The target is a MarR family protein from Pseudovibrio: MREFRNIEEWRREFSVYPMDSGTCLVLHTISLFATDIKEPFSVTIHDLGERCNLSKPSVIKHLKKAWREGWIGVRHYDGVGSKLMQKEYLLKSPEMNVEGWV

The starting antibody Fv, numbered sequentially along each chain, is: VH: QVQLVQSGAEVKKPGASVKVSCKASGYTLTLKSANWMRQAPGQGLEWMGWIDKLDDLITYADKFQGRVTFTLDTSISTAYMELSRLRSDDTAVYYCARDPTNSVRSGEDREIWGQGTLVTVSS VL: DVVMTQSPLSLPVTLGQPASISCRSSQSLDKDEAFIALHWYLQKPGQSPQLLIYLAENRASGVPDRFSGSGSGTDFTLKISRVEAEDVGVYYCMQSFYSPYTFGQGTKLEIK

Backbone model:
């Protein structure tokens, strides 16, 4: 199971993986919101769409594909008794299983 | 082969406490989080809360706040749920699960939940 | 708390026929989310619940492809294309978007 030392290593790994250009663009763009390869981060579909110059449905499609192929993890995190959960992402490899993340 | 094994059934009197254990076994990685649910006889499922040692987070459902305590010992891959000041309507099967939204990567059609622990509260 | 309402509560079905279970949430679960925190579980007689569908549409590992999930917003559906004897049990939807996580009241599927 491979863990990455930093975000640049993660980018290099997925960039040689066969994928369509839209998914590749969304993956590069979402990684700009991460500060550390091991730290969860948040970003809205709206912000991703603006950064990618893609419609919301298109961003969602590419995010789902990236997630199905194992390049991001997703978690809905309950903030301190709030009725609204925060959605968090984690950059990961397809071989990497992280407890608490899908 | 991977499973969560819970402690055995318990019979308690009203006002007592119960502590249920939940141990990951088999070729499992270290248990770092757990959800707790219960199911009263003939009833549906009820979420009690969640503990995550990775992020040092504990959430108790409001209904149980003040009566329930979750702990997790990563060195032995064991989670614990303690419920105090028991009353007869706490009679239920108590389940632990590795985060049900996040335990889907392997073994999902096998035991991602513990086998359940019957706690009976009667005078 | 978000109330999850299942329909029907009792579902007698003939072997080999399709079945459909509805789950409605009291609040929307897809506020600008690509990943909808709505899940389906099956509790077979005498067993612990087991995950069938996660994030509204994704089958858990080992779940037959006759099971499918769909929906968004407040309305979600679990479908079984051809019911088999091993599908008997109680089906629950569950949301994990709002705290506390909440389950539907359950749908008991039986062979008639």
């Amino acid at each position: 199971m491979r863990e990455f030392r930093n975000i640049e290593e993660w980018r290099r790994e997925f960039s040689v993986y066969p994928m369509d250009s839209g998914t590749c663009l969304v993956l590069h763009t979402i990684s700009l919101f991460a500060t550390d390869i091991k730290e969860p981060f948040s970003v809205t579909i709206h912000d991703l769409g603006e950064r990618c110059n893609l419609s919301k449905p298109s961003v969602i499609k590419h995010l789902k594909k990236a997630w199905r192929e194992g390049w991001i993890g997703v978690r809905h995190y309950d903030g301190v008794g709030s009725k609204l959960m925060q959605k968090e992402y984690l950059l990961k490899s397809p071989e990497m299983n992280v407890e608490g993340w899908v | 082969q991977v499973q969560l094994v819970q402690s055995g059934a318990e019979v308690k009197k009203p006002g007592a406490s119960v502590k249920v254990s939940c141990k990951a076994s088999g070729y499992t990685l270290t248990l770092k989080s757990a959800n707790w649910m219960r199911q009263a006889p003939g009833q549906g499922l009820e979420w009690m809360g969640w503990i995550d040692k990775l992020d040092d987070l504990i959430t108790y459902a409001d209904k149980f706040q003040g009566r329930v305590t979750f702990t997790l010992d990563t060195s032995i891959s064991t989670a614990y749920m303690e419920l105090s000041r028991l009353r007869s309507d706490d009679t239920a099967v108590y389940y632990c699960a590795r985060d049900p939204t996040n335990s889907v990567r392997s073994g999902e059609d096998r035991e991602i939940w513990g086998q359940g622990t019957l706690v009976t509260v009667s005078s | 708390d978000v109330v999850m309402t299942q329909s029907p509560l009792s579902l007698p079905v003939t072997l080999g026929q399709p079945a459909s279970i509805s789950c409605r949430s009291s609040q929307s679960l897809d506020k600008d989310e690509a990943f909808i925190a709505l899940h389906w579980y099956l509790q077979k007689p005498g067993q612990s619940p087991q995950l069938l569908i996660y994030l509204a549409e994704n089958r858990a590992s080992g779940v037959p492809d006759r099971f499918s999930g769909s929906g968004s917003g407040t309305d979600f559906t679990l479908k079984i294309s051809r019911v088999e004897a091993e599908d008997v049990g109680v089906y629950y939807c569950m949301q994990s978007f709002y705290s506390p996580y909440t389950f539907g009241q359950g749908t008991k599927l039986e062979i008639k």

All structures and binding outcomes described here are computed, and none has been measured.

The first mutant combines heavy N102->D with light L55->K. Heavy N102 rests against target V102 and hydrogen-bonds to its backbone, while light L55 lies on target W67. By prediction, this variant should bind far less tightly than the running best, here the starting design. No reliable pose emerges. Placing charges beside two nonpolar target residues may be costly, although the replacements cannot be judged separately.

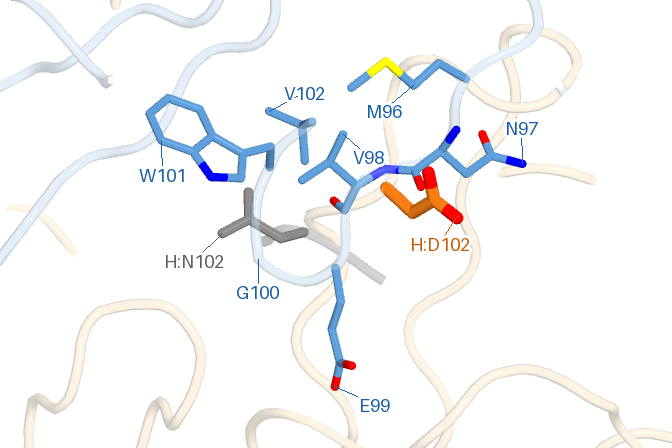
Heavy N102->D is overlaid on the earlier pose near target M96 to V102, with the old side chain gray, the new one orange and the target blue. The close-ups each come from a single predicted structure, whose polar contacts are dashed; a bond that most other predictions lack is treated as absent in the text.

Heavy K32->N and heavy N102->Y alter, respectively, a residue with a backbone hydrogen bond to target E99 and the same asparagine beside target V102. Against the running best, predicted binding is much weaker. The complex cannot be modelled with confidence, so no contacts are available to explain the loss.

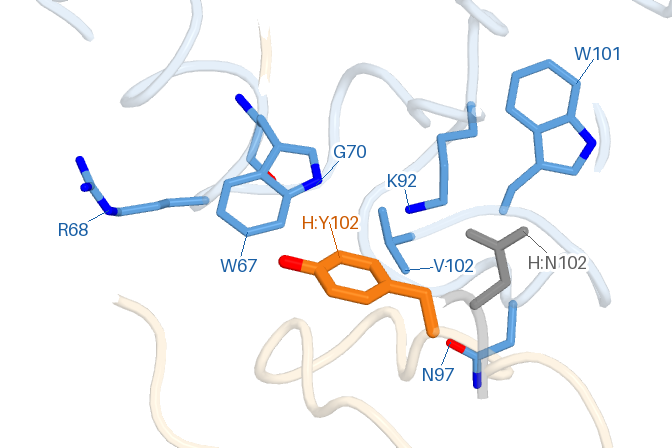
Heavy N102->Y is overlaid on the earlier pose near target W67, R68, W101 and V102.

Light A37->H and light Y101->W enlarge side chains that touch target H76 and M85, respectively. The variant's predicted affinity sinks below that of the running best. Its placement on the target is uncertain, and crowding at either site is only a possible cause.

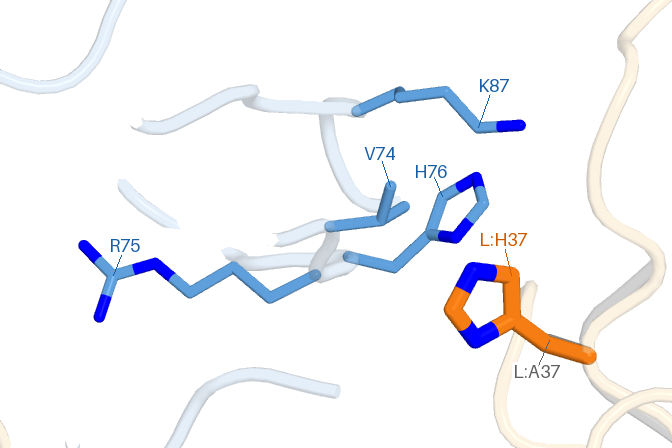
Light A37->H is shown with target V74, R75, H76 and K87.

Heavy N102->R again replaces the asparagine at target V102, now alongside heavy D109->V, where the aspartate has no stable contact. The binder bearing this pair is predicted to outperform the running best by a wide margin, and it takes that role. Heavy R102 hydrogen-bonds to the backbone of target W67 and R68, lies against W67 and V102, and pairs backbone to backbone with W101. Heavy V109 also meets target V102. The pose shifts, so that target Y77 exchanges heavy W50 and L57 for heavy N35 and D99, and heavy D52 loses its salt bridge to target R75. Arginine plausibly supplies the reach to bond with a target helix and valine a nonpolar partner for the terminal residue, but their shares of the gain are unresolved.

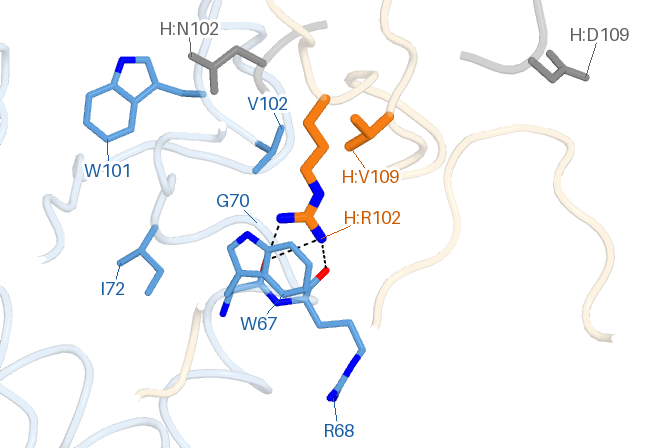
Heavy N102->R and D109->V are shown with target W67, R68, W101 and V102, the old binder overlaid on the new pose.

On this background, heavy R98->H is paired with light F35->M. Heavy R98 forms a salt bridge with target E99, and light F35 sits among target L63, K64, W67, V74 and Y89. The variant is expected to bind far less tightly than the running best. No dependable pose is found. Histidine is mostly uncharged and methionine lacks a flat ring to fill the pocket, so either could be responsible.

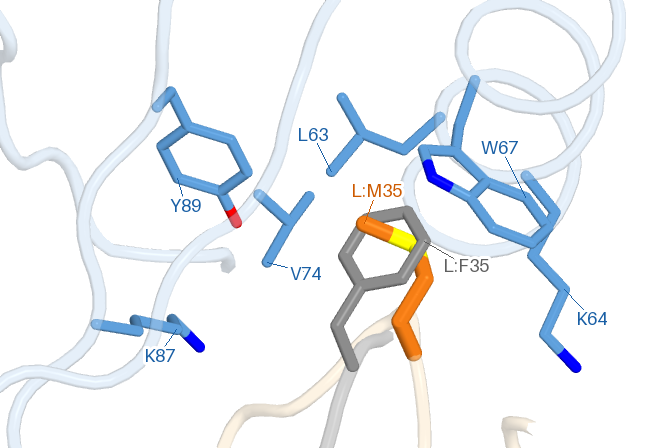
Light F35->M is shown among target L63, K64, W67, V74, K87 and Y89.

Heavy D99->T changes a CDR-H3 residue lying against target Y77, and light L55->V shortens one that now only grazes target W67 and its surroundings. Relative to the running best, computed binding is much weaker. Heavy T99 touches target G100 instead, light V55 has no lasting contact, and heavy P100 loses its backbone hydrogen bond to target G100. A beta-branched residue may disturb the path of CDR-H3, though the shorter light-chain residue could also contribute.

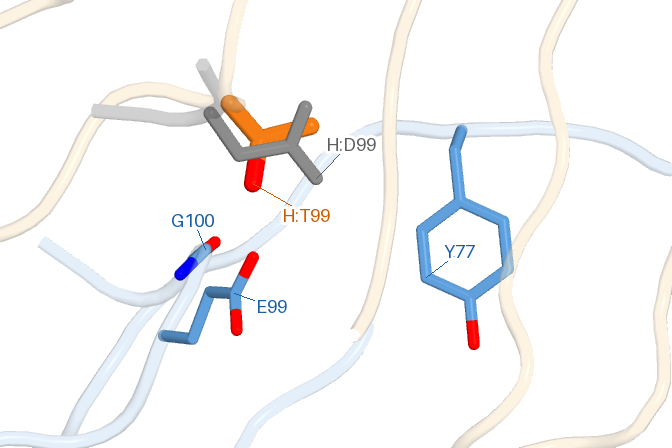
Heavy D99->T is shown with target Y77, E99 and G100.

Heavy R98->H, at the salt bridge to target E99, next accompanies heavy Y27->K, at a position without stable target contact. Modelled affinity falls far below that of the running best. Heavy H98 still touches target E99 but forms no salt bridge, and the pose shifts, parting heavy N35 and D99 from target Y77. Both mutants containing this histidine fare badly, which suggests that the charge pair matters, although neither isolates it.

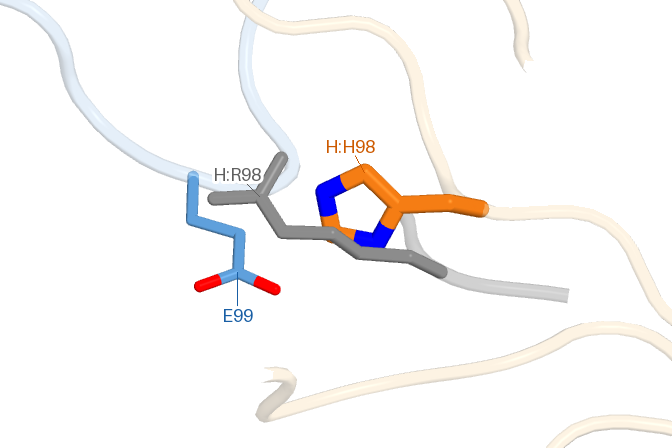
Heavy R98->H is shown beside target E99.

Heavy P100->Q replaces a proline that contacts target H76, Y77 and V102 and shares a backbone hydrogen bond with G100. Its partner, light E57->D, shortens the acid paired with target K64. This binder is predicted to underperform the running best severely. In a shifted pose, heavy Q100 merely brushes the target's tail and light D57 makes no stable contact. Proline may hold the loop in a useful shape, and aspartate may be too short to reach the lysine.

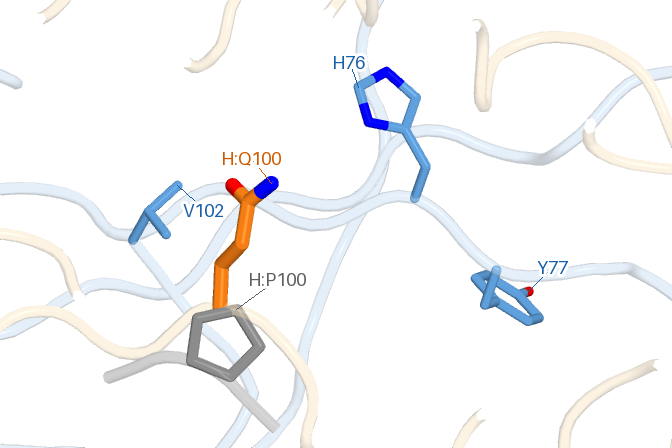
Heavy P100->Q is shown with target H76, Y77 and V102.

Heavy V104->A trims a side chain lying along target E95, M96 and N97, while light S96->G removes one that touches target Y77 and hydrogen-bonds to the H76 backbone. By prediction, the variant should bind about as well as the running best, which is retained. Heavy A104 keeps most of the valine's contacts, and light G96 keeps a backbone bond to target D78, although heavy D99 and P100 leave target Y77. The surviving backbone interactions may explain why smaller side chains suffice.

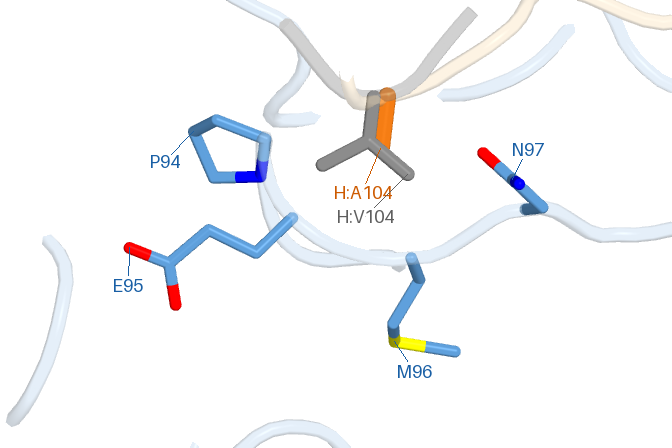
Heavy V104->A is shown with target P94, E95, M96 and N97.

The same heavy V104->A, beside target E95 to N97, is then combined with heavy R102->K, at the arginine bonded to the backbone of target W67 and R68. Against the running best, predicted binding is weaker. Lysine preserves the packing but loses both of those bonds, heavy A104 keeps the valine's contacts, and heavy P100 loses its bond to target G100. Positive charge alone therefore seems insufficient, and the several donors of the guanidinium group probably matter.

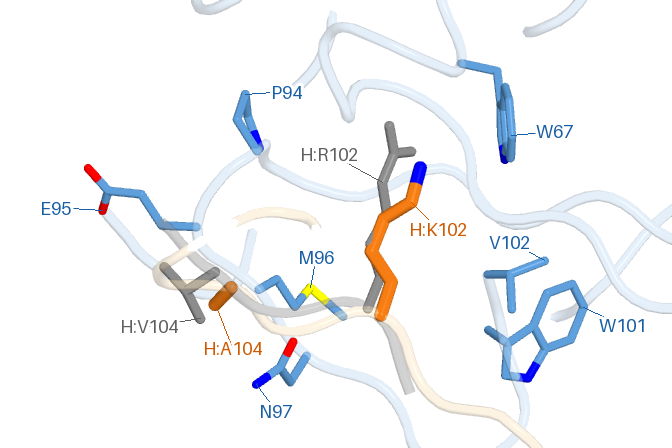
Heavy R102->K and V104->A are shown with target W67, P94 to N97, W101 and V102.

Heavy V104->A, again at target E95 to N97, is also paired with light Y101->K. This CDR-L3 tyrosine contacts target Y77, G79 and V80 and hydrogen-bonds to the V80 backbone. Predicted affinity rises above that of the running best, and both replacements are carried forward. Light K101 lies against target M85, while heavy A104 keeps its packing but not the backbone bond to target N97. The pose shifts, bringing heavy W50 and D52 onto target Y77 in place of heavy N35 and D99. Removing the tyrosine may permit this rearrangement, since the alanine brings no gain in its other pairings, but the lysine is not tested alone.

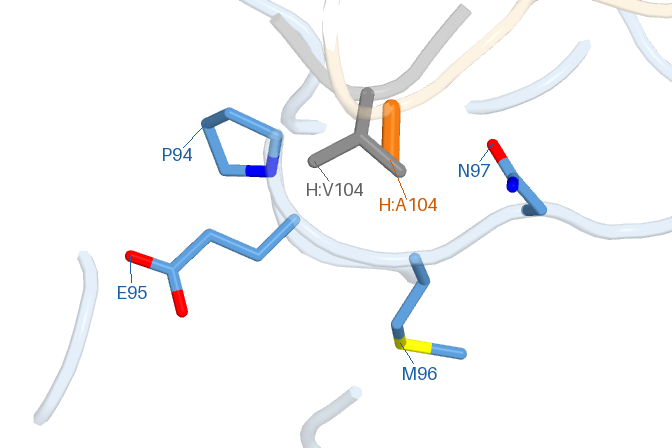
Heavy V104->A is shown alongside target P94 to N97.

Heavy D55->L replaces a hydrogen-bond partner of target Y77, and light F97->Y adds a hydroxyl to a ring resting on target L84. The binder bearing both is predicted to underperform the running best. Light Y97 retains the earlier contacts, whereas heavy L55 meets target Y77 without a hydrogen bond and heavy D52 loses that tyrosine altogether. The loss of polar contacts in CDR-H2 is the more visible explanation, though a cost from the hydroxyl is not excluded.

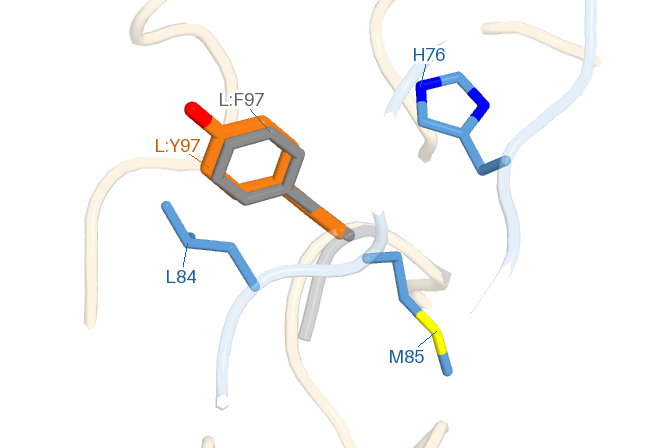
Light F97->Y is shown with target H76, L84 and M85.

Heavy S103->T alters a residue that scarcely reaches target N97, and light E33->D shortens the acid bridged to target K87. The variant is expected to bind about as tightly as the running best and is not adopted. Heavy T103 remains peripheral, and light D33 gives up the salt bridge, only grazing target I60. That charge pair apparently contributes little, perhaps because water competes for it.

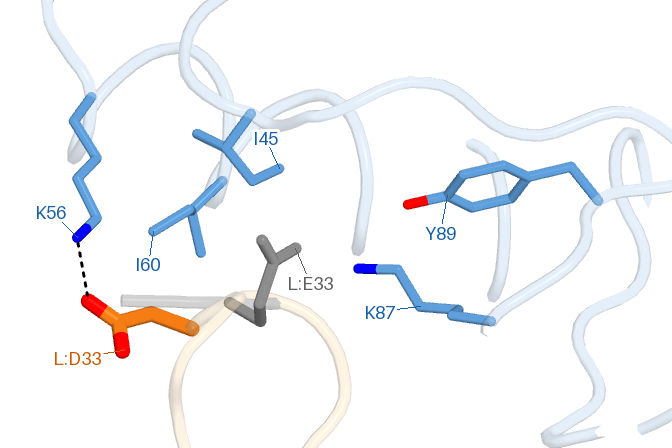
Light E33->D is shown with target K56, I60 and K87.

Heavy W50->R replaces a ring lying on target Y77 and D78, and light K101->F replaces the lysine against target M85. Compared with the running best, modelled binding is roughly equivalent, and neither replacement is kept. Heavy R50 hardly meets target Y77, light F101 still contacts target M85, and heavy D62 gains a salt bridge to target K83. Gains and losses may cancel, and either an aliphatic stem or a ring seems able to rest on the methionine.

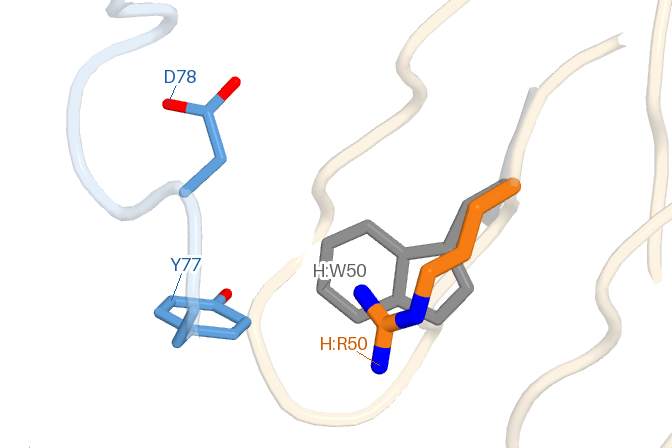
Heavy W50->R is shown with target Y77 and D78.

Heavy D52->L removes a hydrogen-bond partner of target Y77, while light S96->I enlarges a residue now only just touching target H76 and M85. Predicted affinity stays about level with the running best, which stands. Heavy L52 lies against target Y77 and light I96 against target H76, while heavy P100 leaves target V102. New nonpolar contact may offset the missing bond.

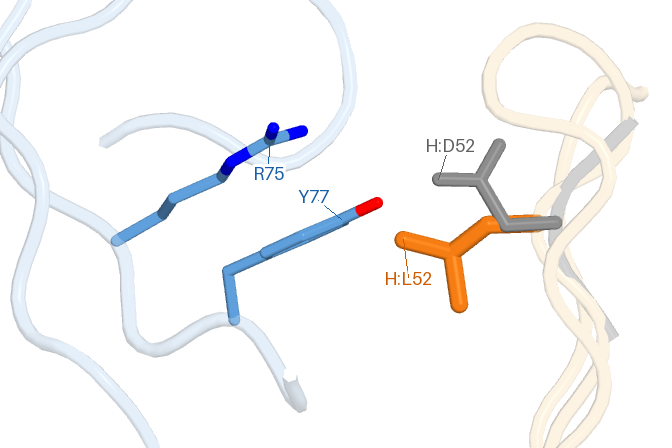
Heavy D52->L is shown with target R75 and Y77.

Heavy T101->L and light S99->W replace two small hydroxyl residues. The threonine touches target E99 and bonds to the G100 backbone, and the serine bonds to target D78 and contacts K83 and M85. This binder is predicted to fall short of the running best. Heavy L101 spreads over target N97 to E99 and light W99 stays on target K83, but both side-chain hydrogen bonds disappear, as does the contact of heavy D52 with target Y77. Added bulk apparently does not repay these polar losses.

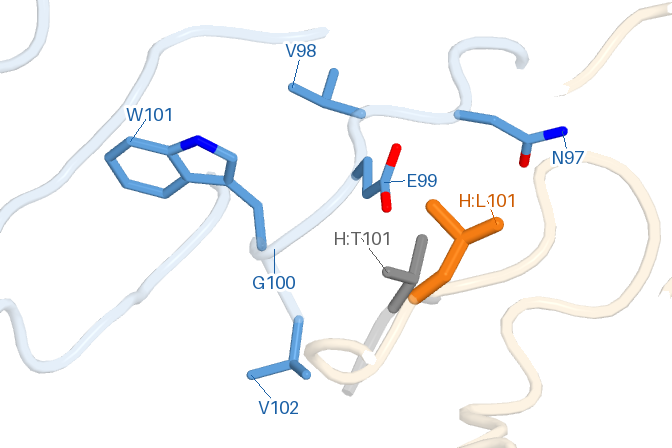
Heavy T101->L is shown with target N97 to V102.

Heavy L31->S changes a residue in marginal contact with target E99, and light E33->L removes the charge paired with target K87. By prediction, the variant should bind about as well as the running best, which remains unchanged. Heavy S31 stays marginal and light L33 skims target I60, while light A34 gains contact with target I45 and a backbone bond to K87. The salt bridge again appears dispensable.

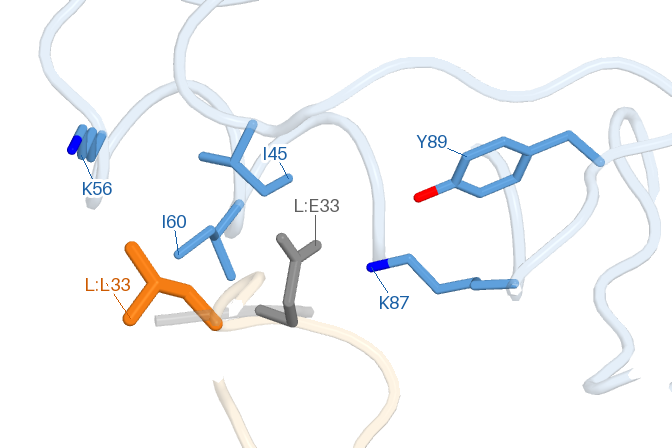
Light E33->L is shown with target I45, I60 and K87.

The best design overall carries heavy N102->R, V104->A and D109->V with light Y101->K, and is predicted to bind far more strongly than the start, through a confidently modelled interface: VH: QVQLVQSGAEVKKPGASVKVSCKASGYTLTLKSANWMRQAPGQGLEWMGWIDKLDDLITYADKFQGRVTFTLDTSISTAYMELSRLRSDDTAVYYCARDPTRSARSGEVREIWGQGTLVTVSS VL: DVVMTQSPLSLPVTLGQPASISCRSSQSLDKDEAFIALHWYLQKPGQSPQLLIYLAENRASGVPDRFSGSGSGTDFTLKISRVEAEDVGVYYCMQSFYSPKTFGQGTKLEIK

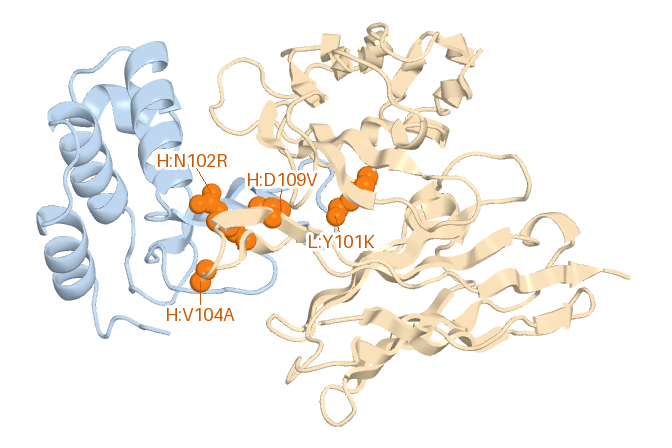
The final complex is shown with the target pale blue, the binder pale orange and the side chains that differ from the start as orange spheres.

The predictions favor a binder that holds the target's C-terminal tail and the helix bearing W67 together through CDR-H3, although paired replacements make each assignment an inference. The preferred residues are arginine at heavy 102 to bond with the helix backbone, arginine at heavy 98 to pair with target E99, and proline at heavy 100 and valine at heavy 109 against target V102. Alanine suffices at heavy 104. In the light chain, the favored arrangement keeps aromatic F35 in its largely nonpolar pocket, L55 on target W67 and E57 within reach of target K64. Small polar side chains suit heavy 55, heavy 101 and light 99, which bond to target Y77, G100 and D78, respectively, while lysine or phenylalanine at light 101 can meet target M85.

Light 33 and 96 and heavy 31, 50, 52 and 103 appear more permissive. The changes to avoid are those accompanying predicted losses: substituting either arginine, disturbing heavy D99 or P100, shortening light L55 or E57, removing the ring of light F35, enlarging light A37, and trading the small hydrogen-bonding residues at heavy 55, heavy 101 and light 99 for hydrophobic bulk.